# Antibody substitutions against a DUF3617 domain-containing protein

The target was a DUF3617 domain-containing protein from unclassified Deltaproteobacteria.

Target sequence (residues unprefixed): MVLAVLGSTALCNPAFPDELPSIRQGMWKFHRTVDKKTLEVTKCTSPAEDMKKQNAMLEKIGCRFSPVRKSGNTYKFTVDCSIKSPSGAAIKSRTTSVMTVESDSAYKVEIDVVTDGHTTKELLVAQRVGDCKR

Starting Fv (heavy chain H:, light chain L:, each numbered sequentially): VH: QVQLQQWGAGLLKPSETLSLTCAVYGGLSIFYRWSWIRQPPGKGLEWIGEILFGGITNYNPSLKSRVTISVDTSKNQFSLKLSSVTAADTAVYYCARGPLGIVAGVMINWGQGTLVTVSS VL: DVVMTQSPLSLPVTPGEPASISCRSSQSLLSPDQLDYLDWYLQKPGQSPQLLIYLASNRFSGVPDRFSGSGSGTDFTLKISRVEAEDVGVYYCMQSYDNLLTFGQGTKVEIK

This is the structural model for those sequences.
């Protein structure tokens, strides 16, 4: 179940406790670009709860979240991680995210990740497509 | 474009420790899982184990007592050690990685493979 | 431990014909998020494995649409609608439902 929890989350910010828009639970279609390759999944989830779980795990392993800057329906934040490797050296990463919440049933996250001077870009598009199946 | 290149000693005697290294071209990211898989000649794939960012490891129970997977961030590398080898450990060894987060559990990048032979 | 069983283990084909490979798990791979944690890999002769299908039915980027995956729970199928010469190799299913990943035995597809 540890991998299933990690696999069910979108990148998000725990600094959203009272400001998170009402995002419905249900069947959600996620479209993610990783290494210029597209991954898609449709799953039964609560994106807000998944974000809270992912953020708690990231904080536990050495990540820190910036304050969120809200402008209209966009939410901007940075996550800085310093994670100890088995050799004792820290692995450092900075993630800059722009989340756009279009409705309680649609959002996207534009993600820039800088690790060791290398920049990768990811885009997550999420859309609720119905109720979870019985 | 991410590439994985692997190397290590290809011939071992029984009781020695297998040691393989995988270099990650394109830099490390904290949002990946790092795996080792092996394939005895003419046989199928066997998952050895993985390391998640943060040092969490999961090992195949049949190998767990002999396996160590680790990361060297100063070199953008991760490694496999398998102690007390026998002829049964003769195989092609692969490193692989896959994303964490949504669509975790798949291995989207694979190394070229390294044949390790354990003599009798 | 989850055991993955493939059938058939050897599958000779003629180019242009369909092919079908079965994979059965000893326990359900369907999780509460309503995903089946079953993936398919192809290992072409002399090459490293490559991902074809993830989460039972999703084609990975660059995989031709003649490949399709289906099934749920314990029974899964990979289909090739029209086999081409480049499709020869060994096909593996793999479960990722728990943190102990398991491959099937492999199905060797070859031209007869």
């Amino acid at each position: 179940m540890v991998l299933a929890v990690l696999g069910s989350t979108a990148l998000c910010n725990p600094a959203f406790p009272d400001e998170l828009p009402s995002i419905r639970q249900g069947m959600w279609k996620f479209h993610r670009t990783v290494d210029k390759k597209t991954l898609e999944v449709t799953k039964c989830t609560s994106p807000a709860e998944d974000m809270k779980k992912q953020n708690a795990m990231l904080e536990k392993i050495g990540c820190r979240f910036s304050p969120v800057r809200k402008s209209g329906n966009t939410y901007k934040f940075t996550v800085d991680c310093s994670i100890k490797s088995p050799s004792g050296a820290a692995i450092k990463s900075r993630t800059t995210s722009v989340m756009t919440v279009e409705s309680d049933s649609a959002y996207k996250v534009e993600i820039d990740v800088v690790t060791d001077g290398h920049t990768t870009k990811e885009l997550l598009v999420a859309q609720r497509v119905g109720d979870c199946k019985r | 474009q991410v590439q994985l290149q692997q190397w290590g000693a290809g011939l071992l005697k029984p009781s020695e420790t297998l040691s393989l290294t995988c270099a990650v071209y394109g830099g490390l990211s904290i949002f990946y899982r790092w795996s080792w898989i092996r394939q005895p000649p003419g046989k199928g794939l066997e998952w050895i184990g993985e390391i998640l960012f943060g040092g969490i490891t999961n090992y195949n129970p049949s190998l767990k007592s002999r396996v160590t997977i680790s990361v060297d961030t100063s070199k953008n590398q991760f490694s496999l050690k398998l102690s007390s080898v026998t002829a049964a450990d003769t195989a092609v060894y692969y490193c692989a990685r896959g994303p964490l987060g949504i669509v975790a559990g798949v291995m989207i990048n694979w190394g070229q493979g390294t044949l390790v032979t354990v003599s009798s | 431990d989850v055991v993955m069983t493939q059938s058939p283990l050897s599958l000779p084909v003629t180019p242009g014909e369909p092919a079908s490979i079965s994979c059965r798990s000893s326990q359900s791979l369907l999780s509460p998020d309503q995903l089946d944690y079953l993936d398919w890999y192809l290992q072409k002769p002399g090459q490293s494995p490559q991902l074809l299908i993830y989460l039972a039915s999703n084609r990975f980027s660059g995989v031709p649409d003649r490949f399709s995956g289906s099934g749920s729970g314990t029974d899964f199928t990979l289909k090739i609608s029209r086999v081409e010469a480049e499709d020869v190799g060994v096909y593996y299913c793999m479960q990722s439902y728990d943190n102990l990943l398991t491959f099937g035995q492999g199905t060797k597809v070859e031209i007869k």

All structures and binding outcomes here were computed, and none came from an experiment.

## L:L35M/L:S61G

In the starting design, the first template, L:Leu35 in CDR-L1 rested against target Val41 and Lys43, and L:Ser61 in CDR-L2 touched Lys37. For L:L35M/L:S61G, predicted binding held steady, so the template stayed. Methionine, also flexible and hydrophobic, kept leucine's partners. Glycine lost Lys37, suggesting that this contact contributed little.

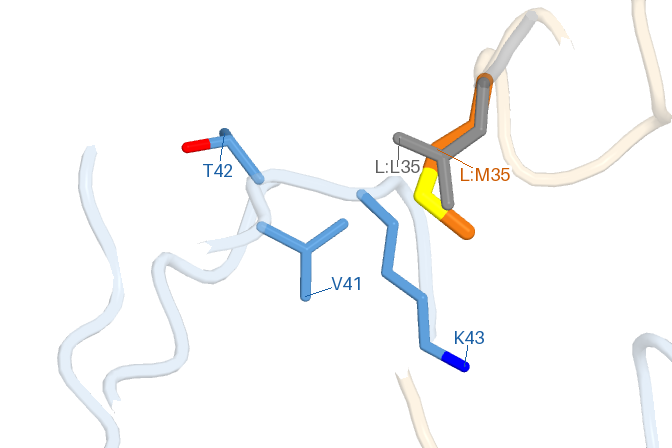
L:L35M beside target Val41, Thr42 and Lys43, with the old side chain gray, the new one orange and target residues blue. Dashes in these pictures mark polar contacts in a single prediction; the discussion ignores those that don't recur across predictions.

## L:D33R/L:L35F

L:Asp33 lay against target Lys43 and hydrogen-bonded to Cys44, backbone to backbone, while L:Leu35 covered Val41 and Lys43. The L:D33R/L:L35F variant showed greatly reduced predicted binding and was dropped. No reliable pose emerged. Arginine may have repelled Lys43, or phenylalanine may have crowded the strand.

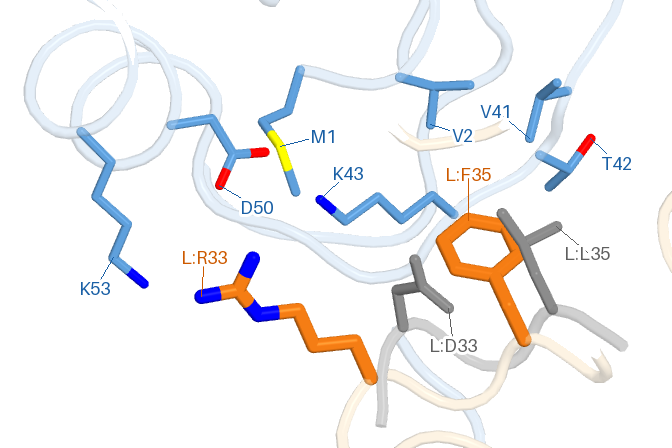
L:D33R and L:L35F near target Val41, Thr42, Lys43 and Asp50.

## H:G26L/L:D33W

H:Gly26 in CDR-H1 grazed target His118, and L:Asp33 met Lys43 and Cys44. Honestly, H:G26L/L:D33W looked like a wash in the predictions, leaving the template unchanged. Leucine found no stable partner. Tryptophan touched Ala4 and Lys43 and preserved the Cys44 backbone bond, which may explain why its bulk was tolerated.

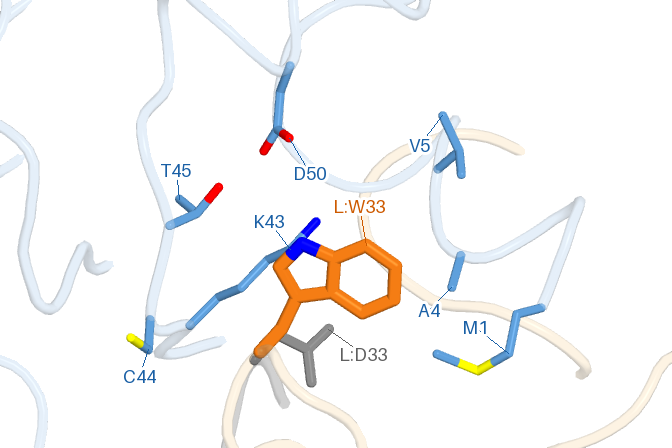
L:D33W with target Ala4, Lys43 and Cys44.

## H:I102L/L:D98T

H:Ile102 in CDR-H3 sat against target Thr9, Phe30, Val41 and Leu124, whereas L:Asp98 in CDR-L3 had no lasting contact. For H:I102L/L:D98T, predicted binding was higher, and this design became the template.

Leucine packed against Phe30 and Arg32, while threonine remained unengaged. Moving the branch point away from the backbone may have suited that strand, but removing the light-chain charge could also have helped indirectly.

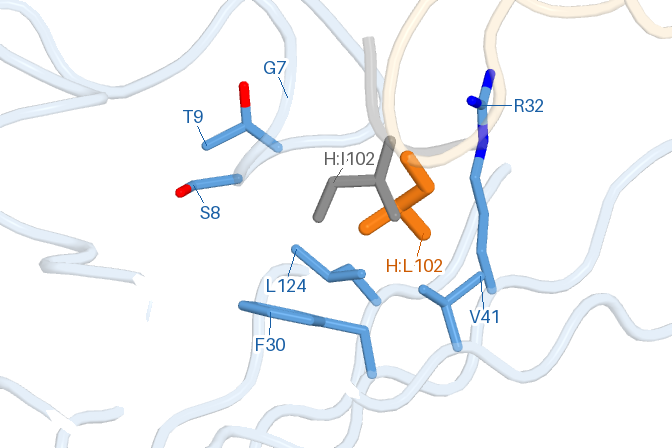
H:I102L among target Thr9, Phe30, Arg32, Val41 and Leu124.

## H:S29E/L:N58Y

H:Ser29 in CDR-H1 brushed target Val113, Thr115 and Thr120, and L:Asn58 in CDR-L2 just reached Glu40. The H:S29E/L:N58Y variant showed reduced predicted binding and was set aside. Yet glutamate hydrogen-bonded to Thr120, and tyrosine met Glu40, Val41 and the Thr42 backbone. These gains do not explain the decline, although stripping water from a charged group can cost more than a hydrogen bond repays.

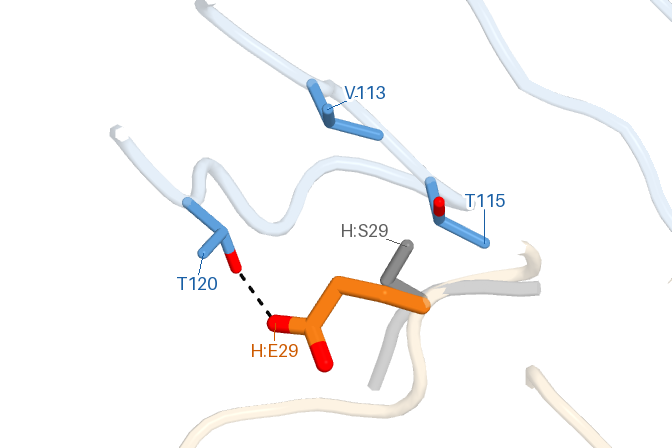
H:S29E near target Val113, Thr115 and Thr120.

## H:T57Y/L:D33W

H:Thr57 in CDR-H2 had no regular partner, while L:Asp33 still engaged target Lys43 and Cys44. H:T57Y/L:D33W looked like a draw in the predictions and was not kept. Tyrosine reached Pro86, and tryptophan spread over Ala4, Val5, Lys43 and Thr45, retaining the backbone bond. Extra contact at these edges apparently added little.

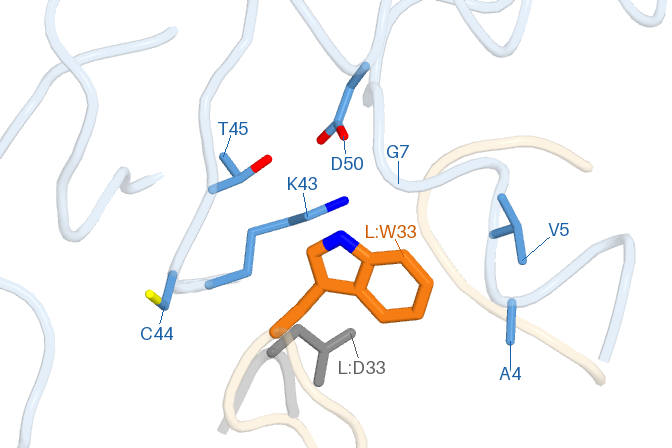
L:D33W alongside target Ala4, Val5, Lys43, Cys44 and Thr45.

## H:L100D/L:Y54R

H:Leu100 in CDR-H3 made a backbone hydrogen bond to target Arg32. Framework residue L:Tyr54 leaned on Leu39 and bonded to the Glu40 backbone. For H:L100D/L:Y54R, predicted binding was far lower, and the template stood. The pose was too uncertain to assign contacts. Both substitutions put charges where hydrophobic or aromatic groups had been, and either might have disrupted packing.

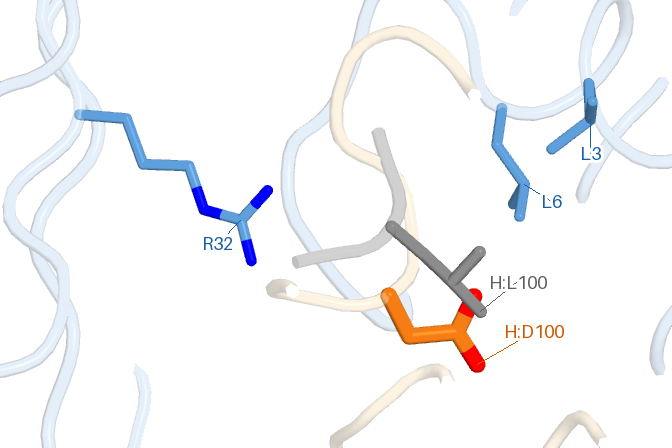
H:L100D laid onto the template's pose, near target Leu3, Leu6 and Arg32.

## H:G54F/H:L100V

H:Gly54 in CDR-H2 skimmed target Lys84, Ser85, Pro86 and Ile91, and H:Leu100 bonded to Arg32 through its backbone. The H:G54F/H:L100V variant showed improved predicted binding and became the template.

Phenylalanine packed against Ile91 and Thr115, and valine preserved the Arg32 bond. Nearby, H:Ile30 moved from Ser93 to Ile83, while H:Phe31 gained Thr95 and a backbone bond to Arg32. The new ring plausibly covered nonpolar surface that glycine could not, though valine's share was not isolated.

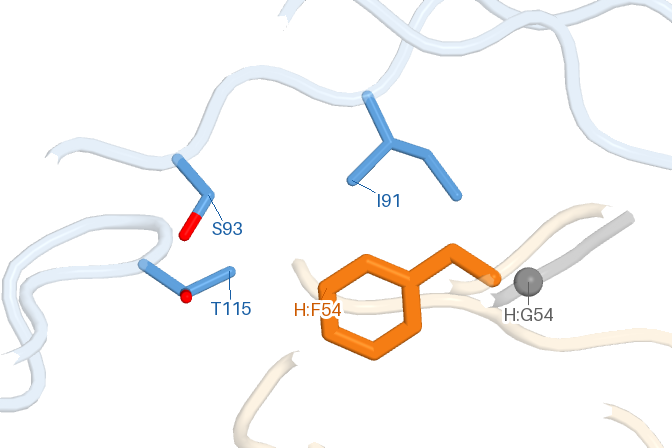
H:G54F with target Ile91, Ser93 and Thr115.

## H:P99L/H:V103F

In CDR-H3, H:Pro99 rested on target Leu39, and H:Val103 lightly touched Gly7, Leu39 and Val41. Honestly, H:P99L/H:V103F looked like a wash computationally, so neither substitution was retained. Leucine reached Arg32 and Val34, and phenylalanine spanned Arg32, Leu39, Glu40 and Val41. However, H:Phe31 and H:Gly101 lost their Arg32 bonds as H:Leu102 gained one, so gains and losses may have cancelled.

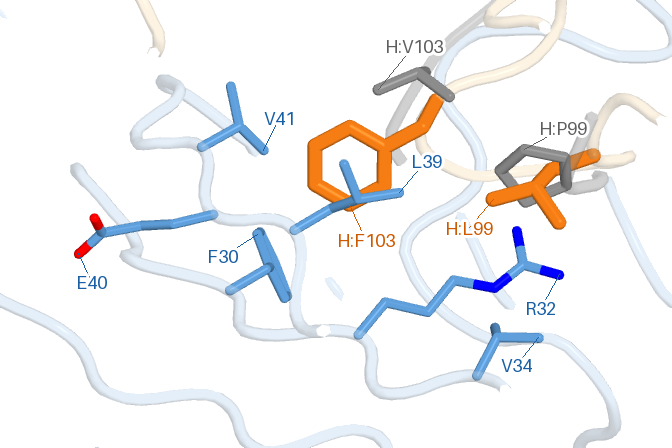
H:P99L and H:V103F near target Arg32, Val34, Leu39, Glu40 and Val41.

## H:F54T/H:I56F

H:Phe54 covered target Ile91 and Thr115, while its neighbour H:Ile56 touched Ile61 on a helix. For H:F54T/H:I56F, predicted binding was lower, and the design was discarded. Threonine contacted Ile61 instead, the new phenylalanine found no steady partner, and H:Phe31 lost Thr95 and its Arg32 bond. A ring at H:56 apparently could not replace the one at H:54.

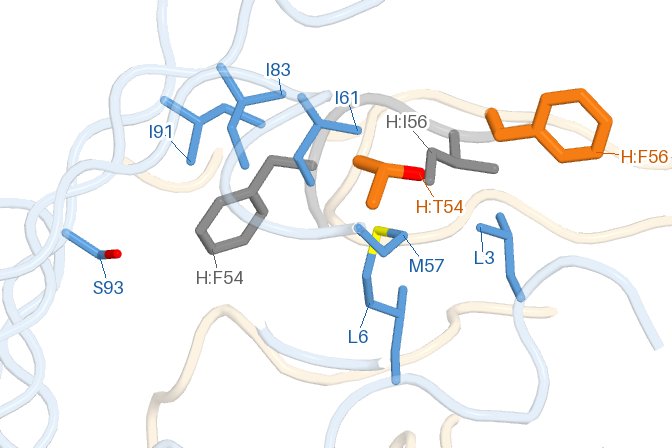
H:F54T and H:I56F around target Ile61, Ile83 and Ile91.

## H:R33G/H:N109V

H:Arg33 in CDR-H1 had no persistent contact, and H:Asn109 in CDR-H3 only grazed target Asp35. The H:R33G/H:N109V variant showed essentially unchanged predicted binding, and the template remained. Glycine stayed unengaged and valine still just brushed Asp35, suggesting that neither position carried much of the interface.

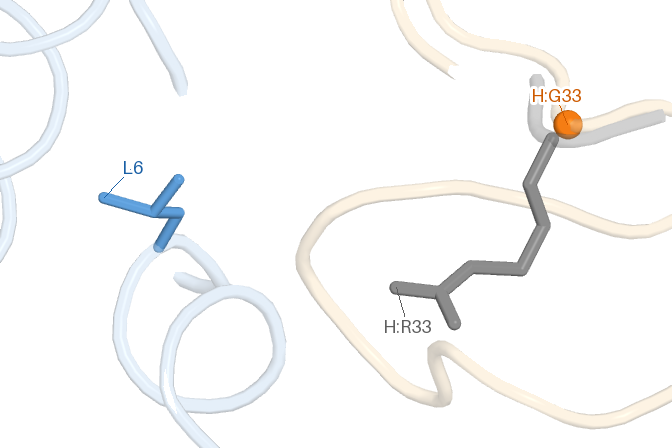
H:R33G near target Leu6.

## H:G27S/H:I51V

H:Gly27 in CDR-H1 lay at the edge of target His118, and H:Ile51 in CDR-H2 touched Pro86. H:G27S/H:I51V came out about even in the predictions and was not adopted. Serine hydrogen-bonded to Asp35 and met Thr120, while valine kept Pro86. H:Phe31 lost its Arg32 bond, perhaps offsetting the gains.

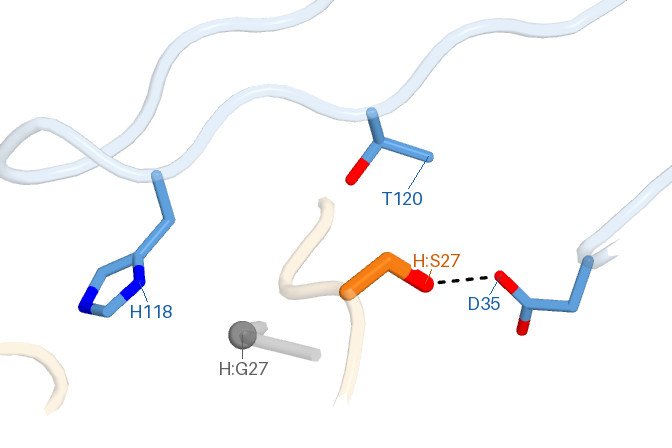
H:G27S with target Asp35, His118 and Thr120.

## H:I30Y/H:Y32K

In CDR-H1, H:Ile30 nestled against target Cys81 and Ile83, and H:Tyr32 against Val34. For H:I30Y/H:Y32K, predicted binding was lower, so the template was kept. Tyrosine reached Ile83, Ser93, Val113 and Thr115, but lysine scarcely met Val34 or Asp35. The pose shifted, and H:Phe54 left Ile91. Added bulk at H:30 or lost aromatic packing at H:32 may have been responsible.

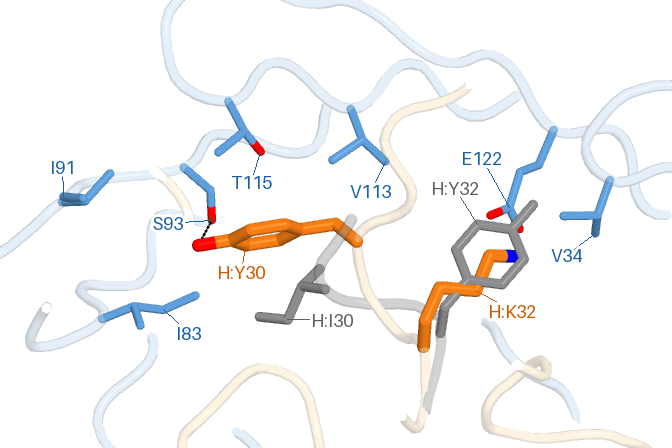
H:I30Y and H:Y32K near target Val34, Ile83, Ser93, Val113 and Thr115.

## L:L35V/L:Y97F

L:Leu35 spanned target Val41 and Lys43, and L:Tyr97 in CDR-L3 brushed Ala4. The L:L35V/L:Y97F variant showed little change in predicted binding and was not carried forward. The shorter valine kept only Lys43, but H:Leu102 picked up Val41, possibly compensating. Phenylalanine brushed Ala4 just as tyrosine had.

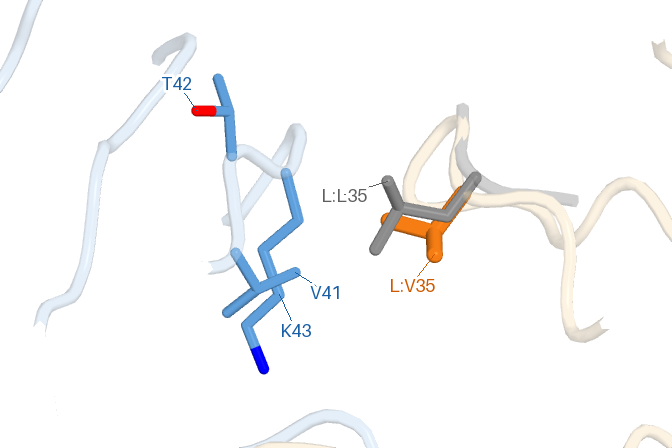
L:L35V beside target Val41, Thr42 and Lys43.

## H:G26N/L:D33N

H:Gly26 now grazed target Thr120. In this template, L:Asp33 formed a salt bridge with Lys43 as well as its Cys44 backbone bond. Honestly, H:G26N/L:D33N looked like a large step backward in the predictions, and it was dropped.

H:Asn26 had no stable partner. L:Asn33 kept Lys43 and Cys44 but lost the salt bridge, while H:Gly101 lost its Arg32 bond and L:Gln34 its packing against Lys133. The missing charge may have mattered, but earlier templates had tolerated neutral tryptophan there, and leucine at H:26, so the contacts do not fully explain the drop.

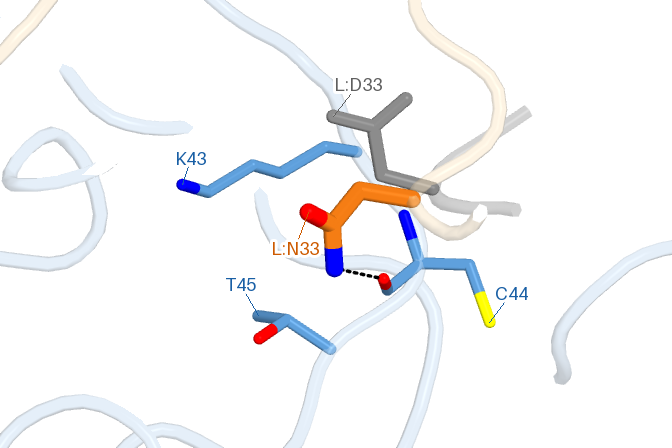
L:D33N with target Lys43, Cys44 and Thr45.

## The resulting antibody

The best design carried H:G54F/H:L100V/H:I102L/L:D98T. Its predicted binding was far better than the starting design's, and its interface was modelled with confidence.

Final Fv: VH: QVQLQQWGAGLLKPSETLSLTCAVYGGLSIFYRWSWIRQPPGKGLEWIGEILFFGITNYNPSLKSRVTISVDTSKNQFSLKLSSVTAADTAVYYCARGPVGLVAGVMINWGQGTLVTVSS VL: DVVMTQSPLSLPVTPGEPASISCRSSQSLLSPDQLDYLDWYLQKPGQSPQLLIYLASNRFSGVPDRFSGSGSGTDFTLKISRVEAEDVGVYYCMQSYTNLLTFGQGTKVEIK

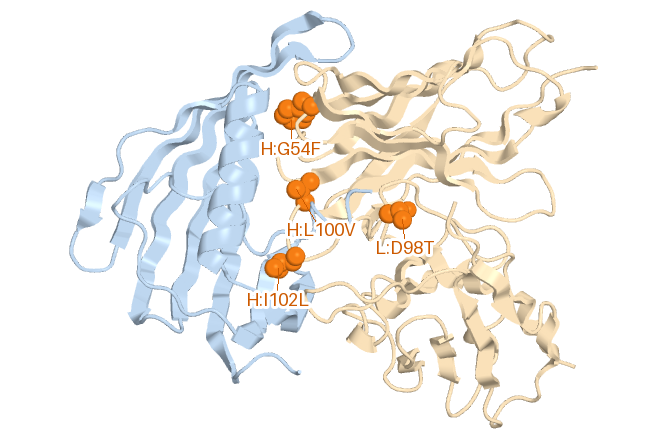
The final complex, with the target pale blue, the antibody pale orange and side chains that differ from the start as orange spheres.

## What this target wants from a binder

The predictions favored hydrophobic heavy-chain packing on the target's strands: an aromatic ring at H:54 over Ile91 and Thr115, an aliphatic group at H:30 against Cys81 and Ile83, and rings at H:31 and H:32 against Thr95, Val113 and Val34. H:Phe53 and H:Ile56 met the helix at Ile61. In CDR-H3, they favored leucine at H:102 against Phe30 and Arg32, with valine at H:100 and backbone bonds to Arg32. H:Arg97 paired with Asp35.

On the light chain, the modelled interface followed the strand from Lys37 to Cys44. L:Tyr54 held Leu39 and Glu40, L:35 accepted leucine, methionine or valine, and L:Asp33 supplied a backbone bond to Cys44 and a charge opposite Lys43.

The predictions argued against new charges at H:29, H:32, H:100 or L:54, arginine or asparagine at L:33, and removing the H:54 ring. Every substitution was tested in a pair, so these preferences remain inferences. Extra contacts alone did not reliably improve predicted binding.